Substitutions in an antibody Fv against an archaeal methyltransferase domain protein

The target is a methyltransferase small domain-containing protein from a Thermoproteota archaeon, possibly just one domain of it.

Target sequence: MLVSYRGLRFYVSSLVYKPSDDTFLLADCIPSKVDGRVLDLGTGCGILAVLAALRGASHVVGVDINPHAMICLLGNARAHGVLDRVEFRLGSLFQPLKRGERFNLILFNPPYLPVEWSGRLEDAAWAGGRRGRRLIDPFISEVGRWLTPGGRALMVQLEKNGIDESLRRAEEAGLSARVVSERKLFFERLVVLELSRR

Starting Fv: VH: QVQLVQSGSEVKKPGASVTVSCKASGYTFTKDNIHWVRQAPGQGLEWIGWINPSNGDTNYGQKFEDRVSMTRETSISTAYMELRSLRSDDTAVYYCLTDILYGGQIYTYWGQGTLVTVSS VL: DIQMTQSPSTLSASVGDRVTITCRASQTVKIYVAWYQQKPGKAPNILIYKASNLQNGVPARFSGGGSGTEFTLTISGLQPDDFATYYCQQDYSEPWTFGQGTKVEIK

A model of the two together, with the target as the first chain:
Amino acid sequence: MLVSYRGLRFYVSSLVYKPSDDTFLLADCIPSKVDGRVLDLGTGCGILAVLAALRGASHVVGVDINPHAMICLLGNARAHGVLDRVEFRLGSLFQPLKRGERFNLILFNPPYLPVEWSGRLEDAAWAGGRRGRRLIDPFISEVGRWLTPGGRALMVQLEKNGIDESLRRAEEAGLSARVVSERKLFFERLVVLELSRR
Amino acid sequence: QVQLVQSGSEVKKPGASVTVSCKASGYTFTKDNIHWVRQAPGQGLEWIGWINPSNGDTNYGQKFEDRVSMTRETSISTAYMELRSLRSDDTAVYYCLTDILYGGQIYTYWGQGTLVTVSS
Amino acid sequence: DIQMTQSPSTLSASVGDRVTITCRASQTVKIYVAWYQQKPGKAPNILIYKASNLQNGVPARFSGGGSGTEFTLTISGLQPDDFATYYCQQDYSEPWTFGQGTKVEIK
Repeated sequence: MLVSYRGLRFYVSSLVYKPSDDTFLLADCIPSKVDGRVLDLGTGCGILAVLAALRGASHVVGVDINPHAMICLLGNARAHGVLDRVEFRLGSLFQPLKRGERFNLILFNPPYLPVEWSGRLEDAAWAGGRRGRRLIDPFISEVGRWLTPGGRALMVQLEKNGIDESLRRAEEAGLSARVVSERKLFFERLVVLELSRR
Repeated sequence: QVQLVQSGSEVKKPGASVTVSCKASGYTFTKDNIHWVRQAPGQGLEWIGWINPSNGDTNYGQKFEDRVSMTRETSISTAYMELRSLRSDDTAVYYCLTDILYGGQIYTYWGQGTLVTVSS
Repeated sequence: DIQMTQSPSTLSASVGDRVTITCRASQTVKIYVAWYQQKPGKAPNILIYKASNLQNGVPARFSGGGSGTEFTLTISGLQPDDFATYYCQQDYSEPWTFGQGTKVEIK
């Protein structure tokens, strides 16, 4: 199927999470000019990775545990003329990163729904475990070591995942954190947190 | 086949400088950081820092920050480490190394080492 | 700086033995520990990365474990080629630091 974002079109396989309001809220937070290296965790169809490349990123690494995401990411990167700057890596969070890698921008739309993960690949995109924090907590705990000194990370979560808990964990990890965007849905409030090194 | 080939051994006096080179082949030189590590005779290993060959960004261990410079020449796929104001306790084998992601796995390749001897 | 402390410093063993080398970090390094083997006059060779991942081409008798501050390298069924010095290394925080080394010798 095809998904549109601000006049750009992206292929989404039936085996990959379809971009929704959470993805678009995060996309709206990507700077109009992006410099340096970008990491897109849970890249899915690659819409955020391709967008970062189109906005000037010199290199973009898309990470996903779903190998079908590779086909979507690379196909969309080719269709938008940015294939030479986009790379896919199979893994979860920071597992496929090499020693000493640093990124100017890190993007993460985690699985934040408060349901236990069955272990099935198709559920990995939304199953956030207890209080939806299965991947939020390890992300906040580790992201600082992968940022350049001036780099920042953008993460989506629900208000009910615990905004104050995310801010506290960021402080414990030596990070500055703040809410930079939000969207009110019928039953929920989405936020984007920005994290940076102190 | 990935290979890192370093310059030959050097003998220096205290106060001098040394530059060790590391020539890469078998992969895209600009895609992966070059790390430098040293080992004094009969001692363990000590990390010095890294350089990103694509843009020249460096990160040095605090112990070396005021005495080391890392550079590269991308046209010949070569990284350089200069250590200044040499002392006798800088006598060591100096290694370059890189991590390569290939087929979903990380591989680490080391240069053969360069002995630097500092004696008066 | 994060200090890495290996034990034992020297280990005497026979071919066929199971040996375990321990590495302790002065603060959490999560999973970011590598293990190296070094023979005299040669560069170190990586055995294990990210605590438990066996480098391709390394014999299956080598295994790594641990997280946080406590890590192990185990050799099950020690071979003549395994008599060497072993180092752990953390890459969680810069400067990267190595353990003092463990020399595995023939009993």

The site centres on the target loop from Phe94 to Arg102, with neighbouring strands and a helix bearing Arg145 and Trp146. Antibody residues are marked VH or VL and numbered sequentially along each chain; unmarked residues belong to the target. All structures and outcomes here are a model's predictions, plausible but untested by experiment.

Trial 1. What does tryptophan in place of VL Tyr32, in CDR-L1, do to the starting design? Result: computed binding goes down sharply. The tyrosine hydrogen-bonds to Glu142 and rests against it, Arg145 and Trp146. The variant has no reliable pose, so a poor fit of the larger ring is only a guess. The starting design remains the current lead.

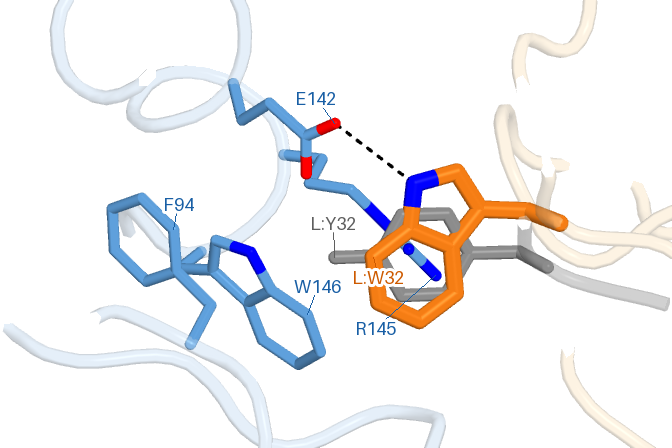
Tryptophan in place of VL Tyr32 near Glu142, Arg145 and Trp146, with the old side chain gray, the new one orange and the target blue. Only one of the repeated predictions is pictured each time, with dashes for its possible hydrogen bonds; the text counts only contacts that most of the models share.

Trial 2. How does phenylalanine in place of VL Trp96, in CDR-L3, fare? Result: computed binding goes up. The smaller ring keeps tryptophan's contact with Arg99 and adds Gly100. VH His35 and VH Asp99 also close against Arg99, though VL Asp91 loses its salt bridge to Arg145. Less bulk probably lets the target loop settle more snugly. This becomes the current lead.

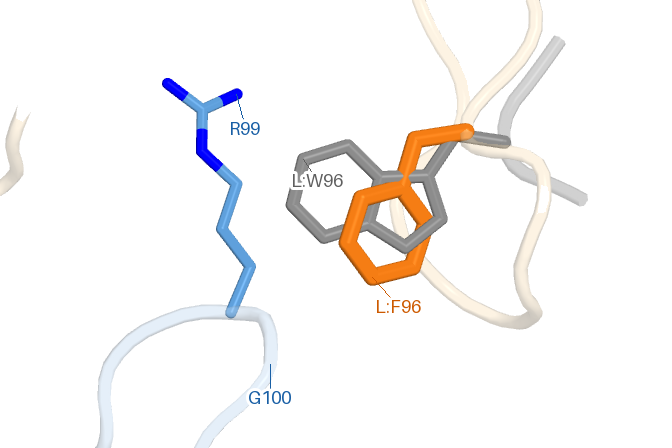
Phenylalanine in place of VL Trp96, beside Arg99 and Gly100.

Trial 3. What follows from phenylalanine in place of VL Tyr92, also in CDR-L3? Result: computed binding holds steady. Both residues lie against Arg145 and hydrogen-bond to it through their own backbone, so the hydroxyl seems dispensable. The current lead keeps its tyrosine.

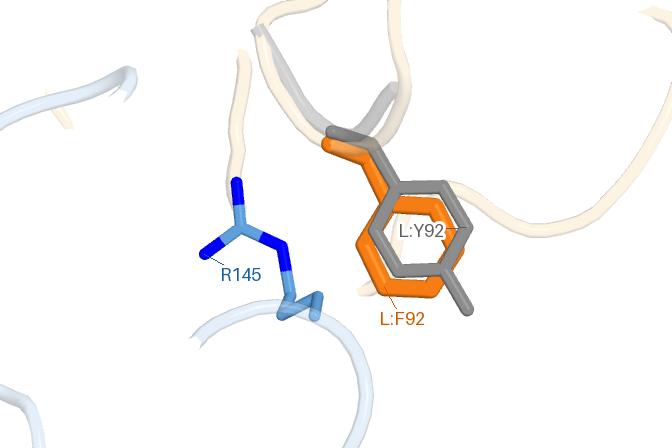
Phenylalanine in place of VL Tyr92, beside Arg145.

Trial 4. What about aspartate in place of VH Ile100, in CDR-H3? Result: down goes computed binding, by a large margin. Isoleucine only grazes Lys98, and aspartate makes no lasting target contact. The VH Lys31 backbone gains a hydrogen bond to Lys98, while VH Asp99 loses packing against Arg99. These shifts hardly explain the drop; isoleucine may support the shape of CDR-H3. It stays.

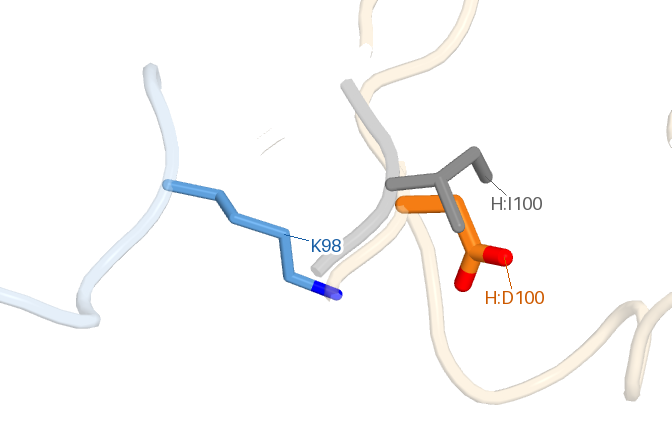
Aspartate in place of VH Ile100, near Lys98.

Trial 5. How does leucine in place of VL Tyr32 compare? Result: computed binding goes down. Leucine merely brushes Arg145, giving up tyrosine's contacts with Glu142 and Trp146. VL Lys30 and VL Asp91 also lose contacts in this region, although VH Asp99 gains a backbone hydrogen bond to Lys98. Leucine probably lacks the reach and flat face to cover the helix, and is not kept.

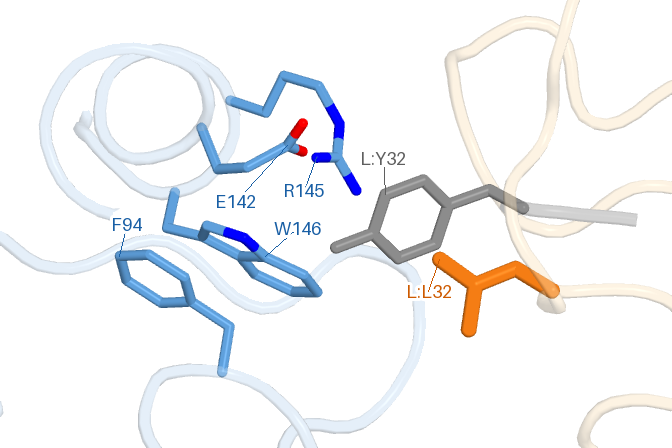
Leucine in place of VL Tyr32, near Glu142, Arg145 and Trp146.

Trial 6. What happens with arginine in place of VH His35 (CDR-H1) and glutamine in place of VL Glu94 (CDR-L3)? Result: computed binding goes far down. The histidine touches Arg99 and hydrogen-bonds to its backbone, and the glutamate pairs with Arg102. No dependable pose emerges for the variant. Adding positive charge and removing negative charge beside target arginines could each hurt, but their effects cannot be separated. Both are dropped.

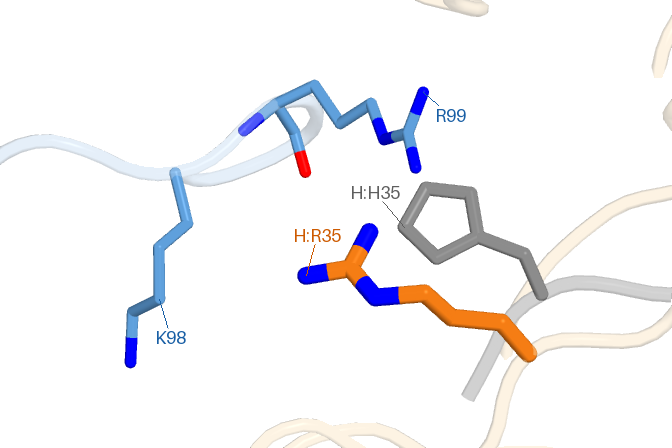
Arginine in place of VH His35 near Lys98 and Arg99, with the variant laid onto the earlier pose.

Trial 7. What is the effect of asparagine in place of VH Asp99, in CDR-H3? Result: a steep fall in computed binding. Aspartate sits against Lys98 and Arg99 and forms a salt bridge with the latter. The variant's pose is uncertain, but asparagine is nearly the same size, which points to the lost charge. Aspartate stays.

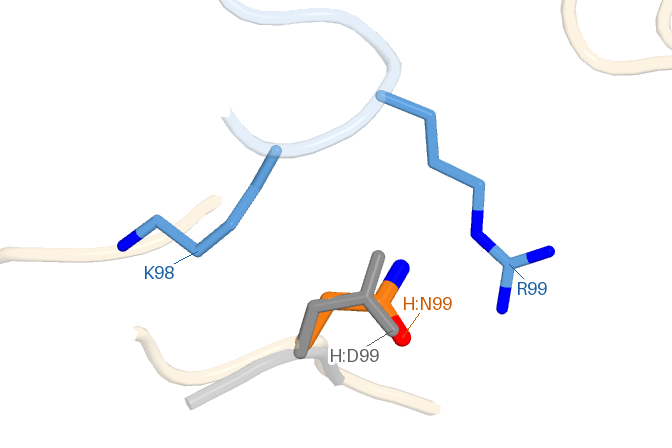
Asparagine in place of VH Asp99 near Lys98 and Arg99, overlaid on the earlier pose.

Trial 8. How does CDR-L1 respond to aspartate in place of VL Lys30 with tryptophan in place of VL Tyr32? Result: computed binding goes up. Lysine's contacts with Ser141 and Glu142 disappear, and aspartate makes no steady ones. Tryptophan keeps only Trp146 among tyrosine's partners. VH Asp99 gains a backbone hydrogen bond to Lys98, while VH His35, VH Asp99 and VL Asp91 each give up some contact. The contacts alone do not explain the gain. The same tryptophan lowers computed binding in trial 1, so context evidently matters, whether from VL Asp30, VL Phe96 or both. The pair joins the current lead.

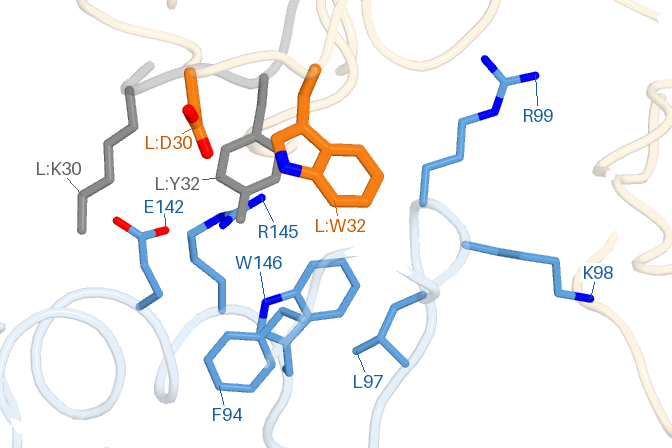
Aspartate in place of VL Lys30 and tryptophan in place of VL Tyr32, near Glu142, Arg145 and Trp146.

Trial 9. What does tyrosine in place of VH Leu101, in CDR-H3, bring? Result: a rise in computed binding. Leucine touches Arg89 and Lys98; tyrosine keeps Arg89 and hydrogen-bonds to the Leu90 backbone. VH Thr30, VH Lys31 and VH Asn33 also gain hydrogen bonds to Arg37. A ring with a polar tip seems to suit this strand, and may help position CDR-H1. The tyrosine is carried forward.

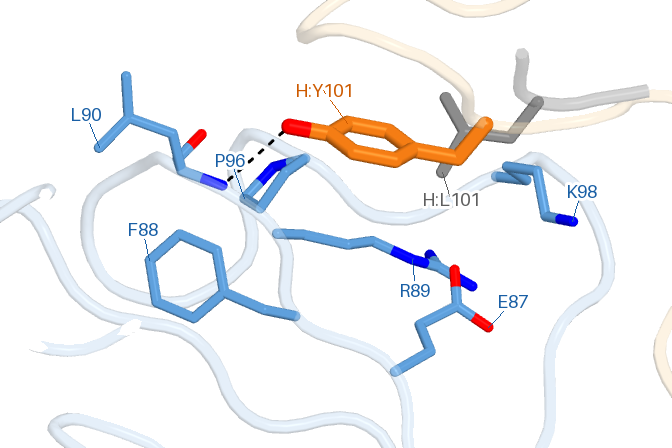
Tyrosine in place of VH Leu101, beside Arg89 and Leu90.

Trial 10. What comes of valine in place of VH Thr30, in CDR-H1? Result: computed binding barely moves. The hydrogen bond to Arg37 comes from the antibody's backbone, and the similarly shaped valine preserves it. The current lead is unchanged.

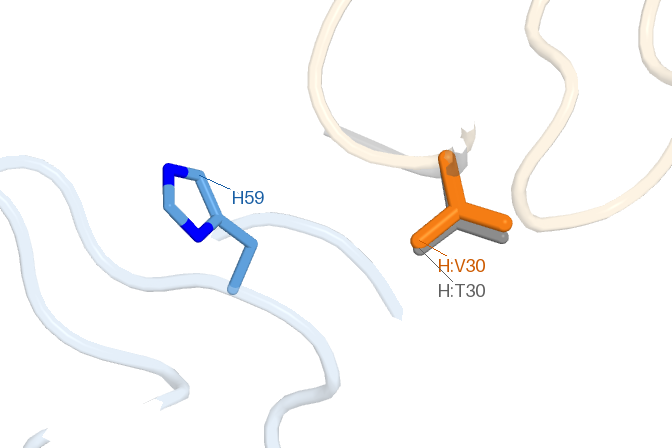
Valine in place of VH Thr30, near His59.

Trial 11. What about glutamine in place of VH Trp50 (CDR-H2) with glutamate in place of VH Tyr101? Result: computed binding goes down heavily. Glutamine still touches Gly100 and hydrogen-bonds to its backbone, but loses tryptophan's contact with Arg102. Glutamate keeps Arg89, forfeits the Leu90 bond and approaches the like-charged Glu87. Hydrogen bonds to Arg37 are lost too. Repulsion and reduced packing may both contribute, and neither substitution is kept.

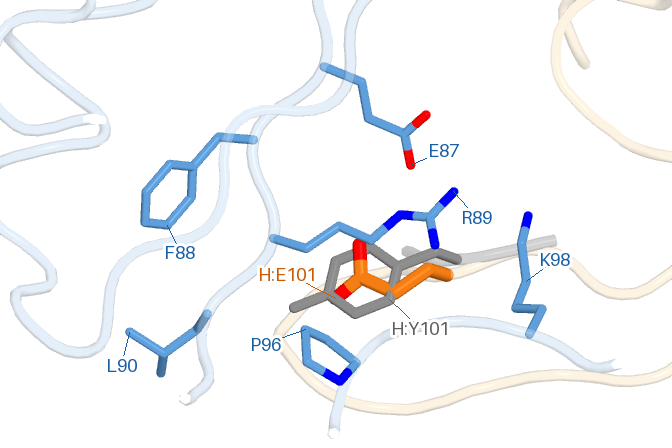
Glutamate in place of VH Tyr101, near Glu87, Arg89 and Leu90.

Trial 12. How does methionine in place of VL Glu94 perform? Result: computed binding goes down. The salt bridge to Arg102 gives way to a glancing touch, suggesting that this position needs its negative charge. Glutamate remains.

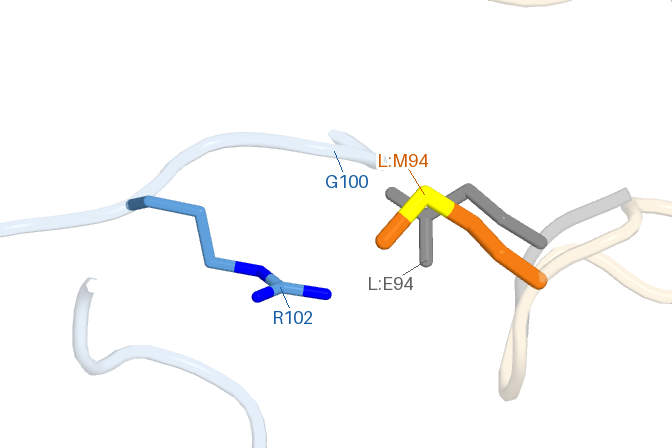
Methionine in place of VL Glu94, near Gly100 and Arg102.

Trial 13. What do tyrosine in place of VH Lys31 (CDR-H1) and glutamine in place of VH Leu97 (CDR-H3) do together? Result: they bring computed binding down. Tyrosine keeps lysine's contacts with Arg37 and His59 and adds a hydrogen bond to the Asp84 backbone. Glutamine hydrogen-bonds to Arg99, which leucine scarcely reaches. However, VH Asn33 loses its bond to Arg37, and VL Tyr36 its bond to Arg99. New bonds may simply displace better ones, though neither substitution can be singled out. The current lead stands.

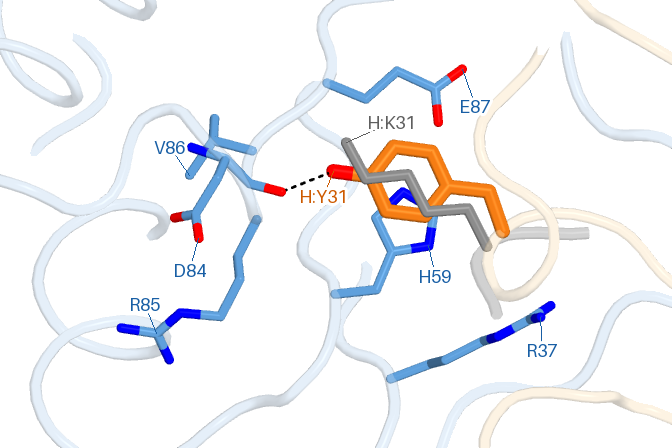
Tyrosine in place of VH Lys31, near Arg37, His59 and Asp84.

Trial 14. What follows from tyrosine in place of VL Asp91, in CDR-L3? Result: lower computed binding. The ring still lies against Arg99, but the salt bridge is gone. VH His35 and VH Thr108 gain hydrogen bonds to Arg99, while VH Asp99 loses packing there and VL Lys50 trades its Leu97 bond for packing against Gln95. Neutral partners apparently cannot replace the charge, so aspartate stays.

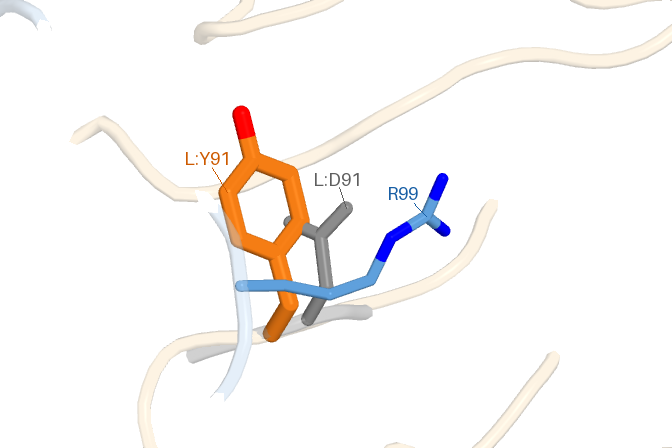
Tyrosine in place of VL Asp91, beside Arg99.

Trial 15. How do tyrosine in place of VH Thr30 and phenylalanine in place of VL Lys50 (CDR-L2) fare? Result: computed binding goes down. Tyrosine preserves the backbone bond to Arg37. Phenylalanine rests against Gln95 but cannot supply lysine's hydrogen bonds to the Gln95 and Leu97 backbone. That loss is the likelier cause, although neither substitution is tested alone. Both are discarded.

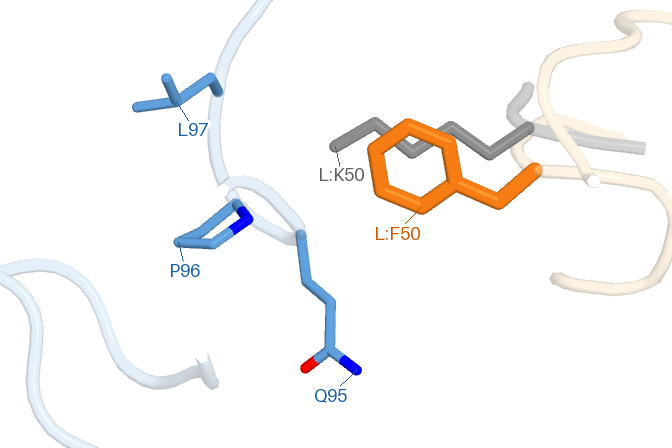
Phenylalanine in place of VL Lys50, near Gln95, Pro96 and Leu97.

Trial 16. What does glycine in place of VH Asn52, in CDR-H2, do? Result: computed binding stays about level. Asparagine's hydrogen bond to Arg37 vanishes, as do those from VH Thr30 and VH Asn33. VH Pro53 now leans against Arg37, perhaps compensating. The current lead keeps asparagine.

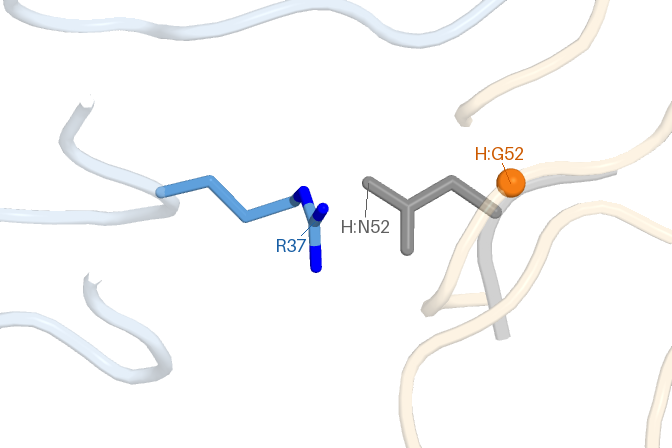
Glycine in place of VH Asn52, near Arg37.

The best design is the one from trial 9, carrying VH Tyr101, VL Asp30, VL Trp32 and VL Phe96. Its computed binding is far above that of the starting design, and its interface is confidently modelled.

Final Fv: VH: QVQLVQSGSEVKKPGASVTVSCKASGYTFTKDNIHWVRQAPGQGLEWIGWINPSNGDTNYGQKFEDRVSMTRETSISTAYMELRSLRSDDTAVYYCLTDIYYGGQIYTYWGQGTLVTVSS VL: DIQMTQSPSTLSASVGDRVTITCRASQTVDIWVAWYQQKPGKAPNILIYKASNLQNGVPARFSGGGSGTEFTLTISGLQPDDFATYYCQQDYSEPFTFGQGTKVEIK

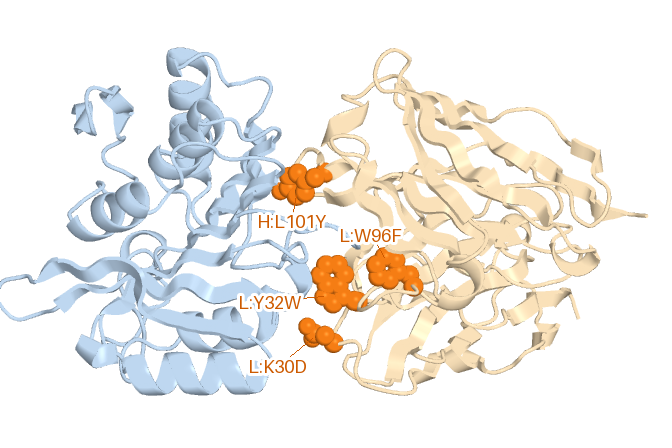
The final complex, with the target pale blue, the Fv pale orange and side chains that differ from the start as orange spheres.

The predictions favor an acidic surface around the target's basic loop: VH Asp99 and VL Asp91 at Arg99, and VL Glu94 at Arg102. VH Asp32 pairs with Lys98, though it is never varied. They also favor phenylalanine over tryptophan at VL 96, tyrosine at VH 101 to reach the Leu90 backbone, and probably a hydrogen-bond donor such as lysine at VL 50. At VL 32 they prefer an aromatic ring against Trp146, with tryptophan helping only in the company of VL Asp30 and VL Phe96. VL 92, VH 30 and VH 52 tolerate the single substitutions tried.

The predictions argue against neutralizing the acids that meet Arg99 and Arg102, or placing aspartate at VH 100. Less certainly, since these changes come paired with others, they disfavor arginine at VH 35, glutamine at VH 50 and an acid at VH 101 beside Glu87.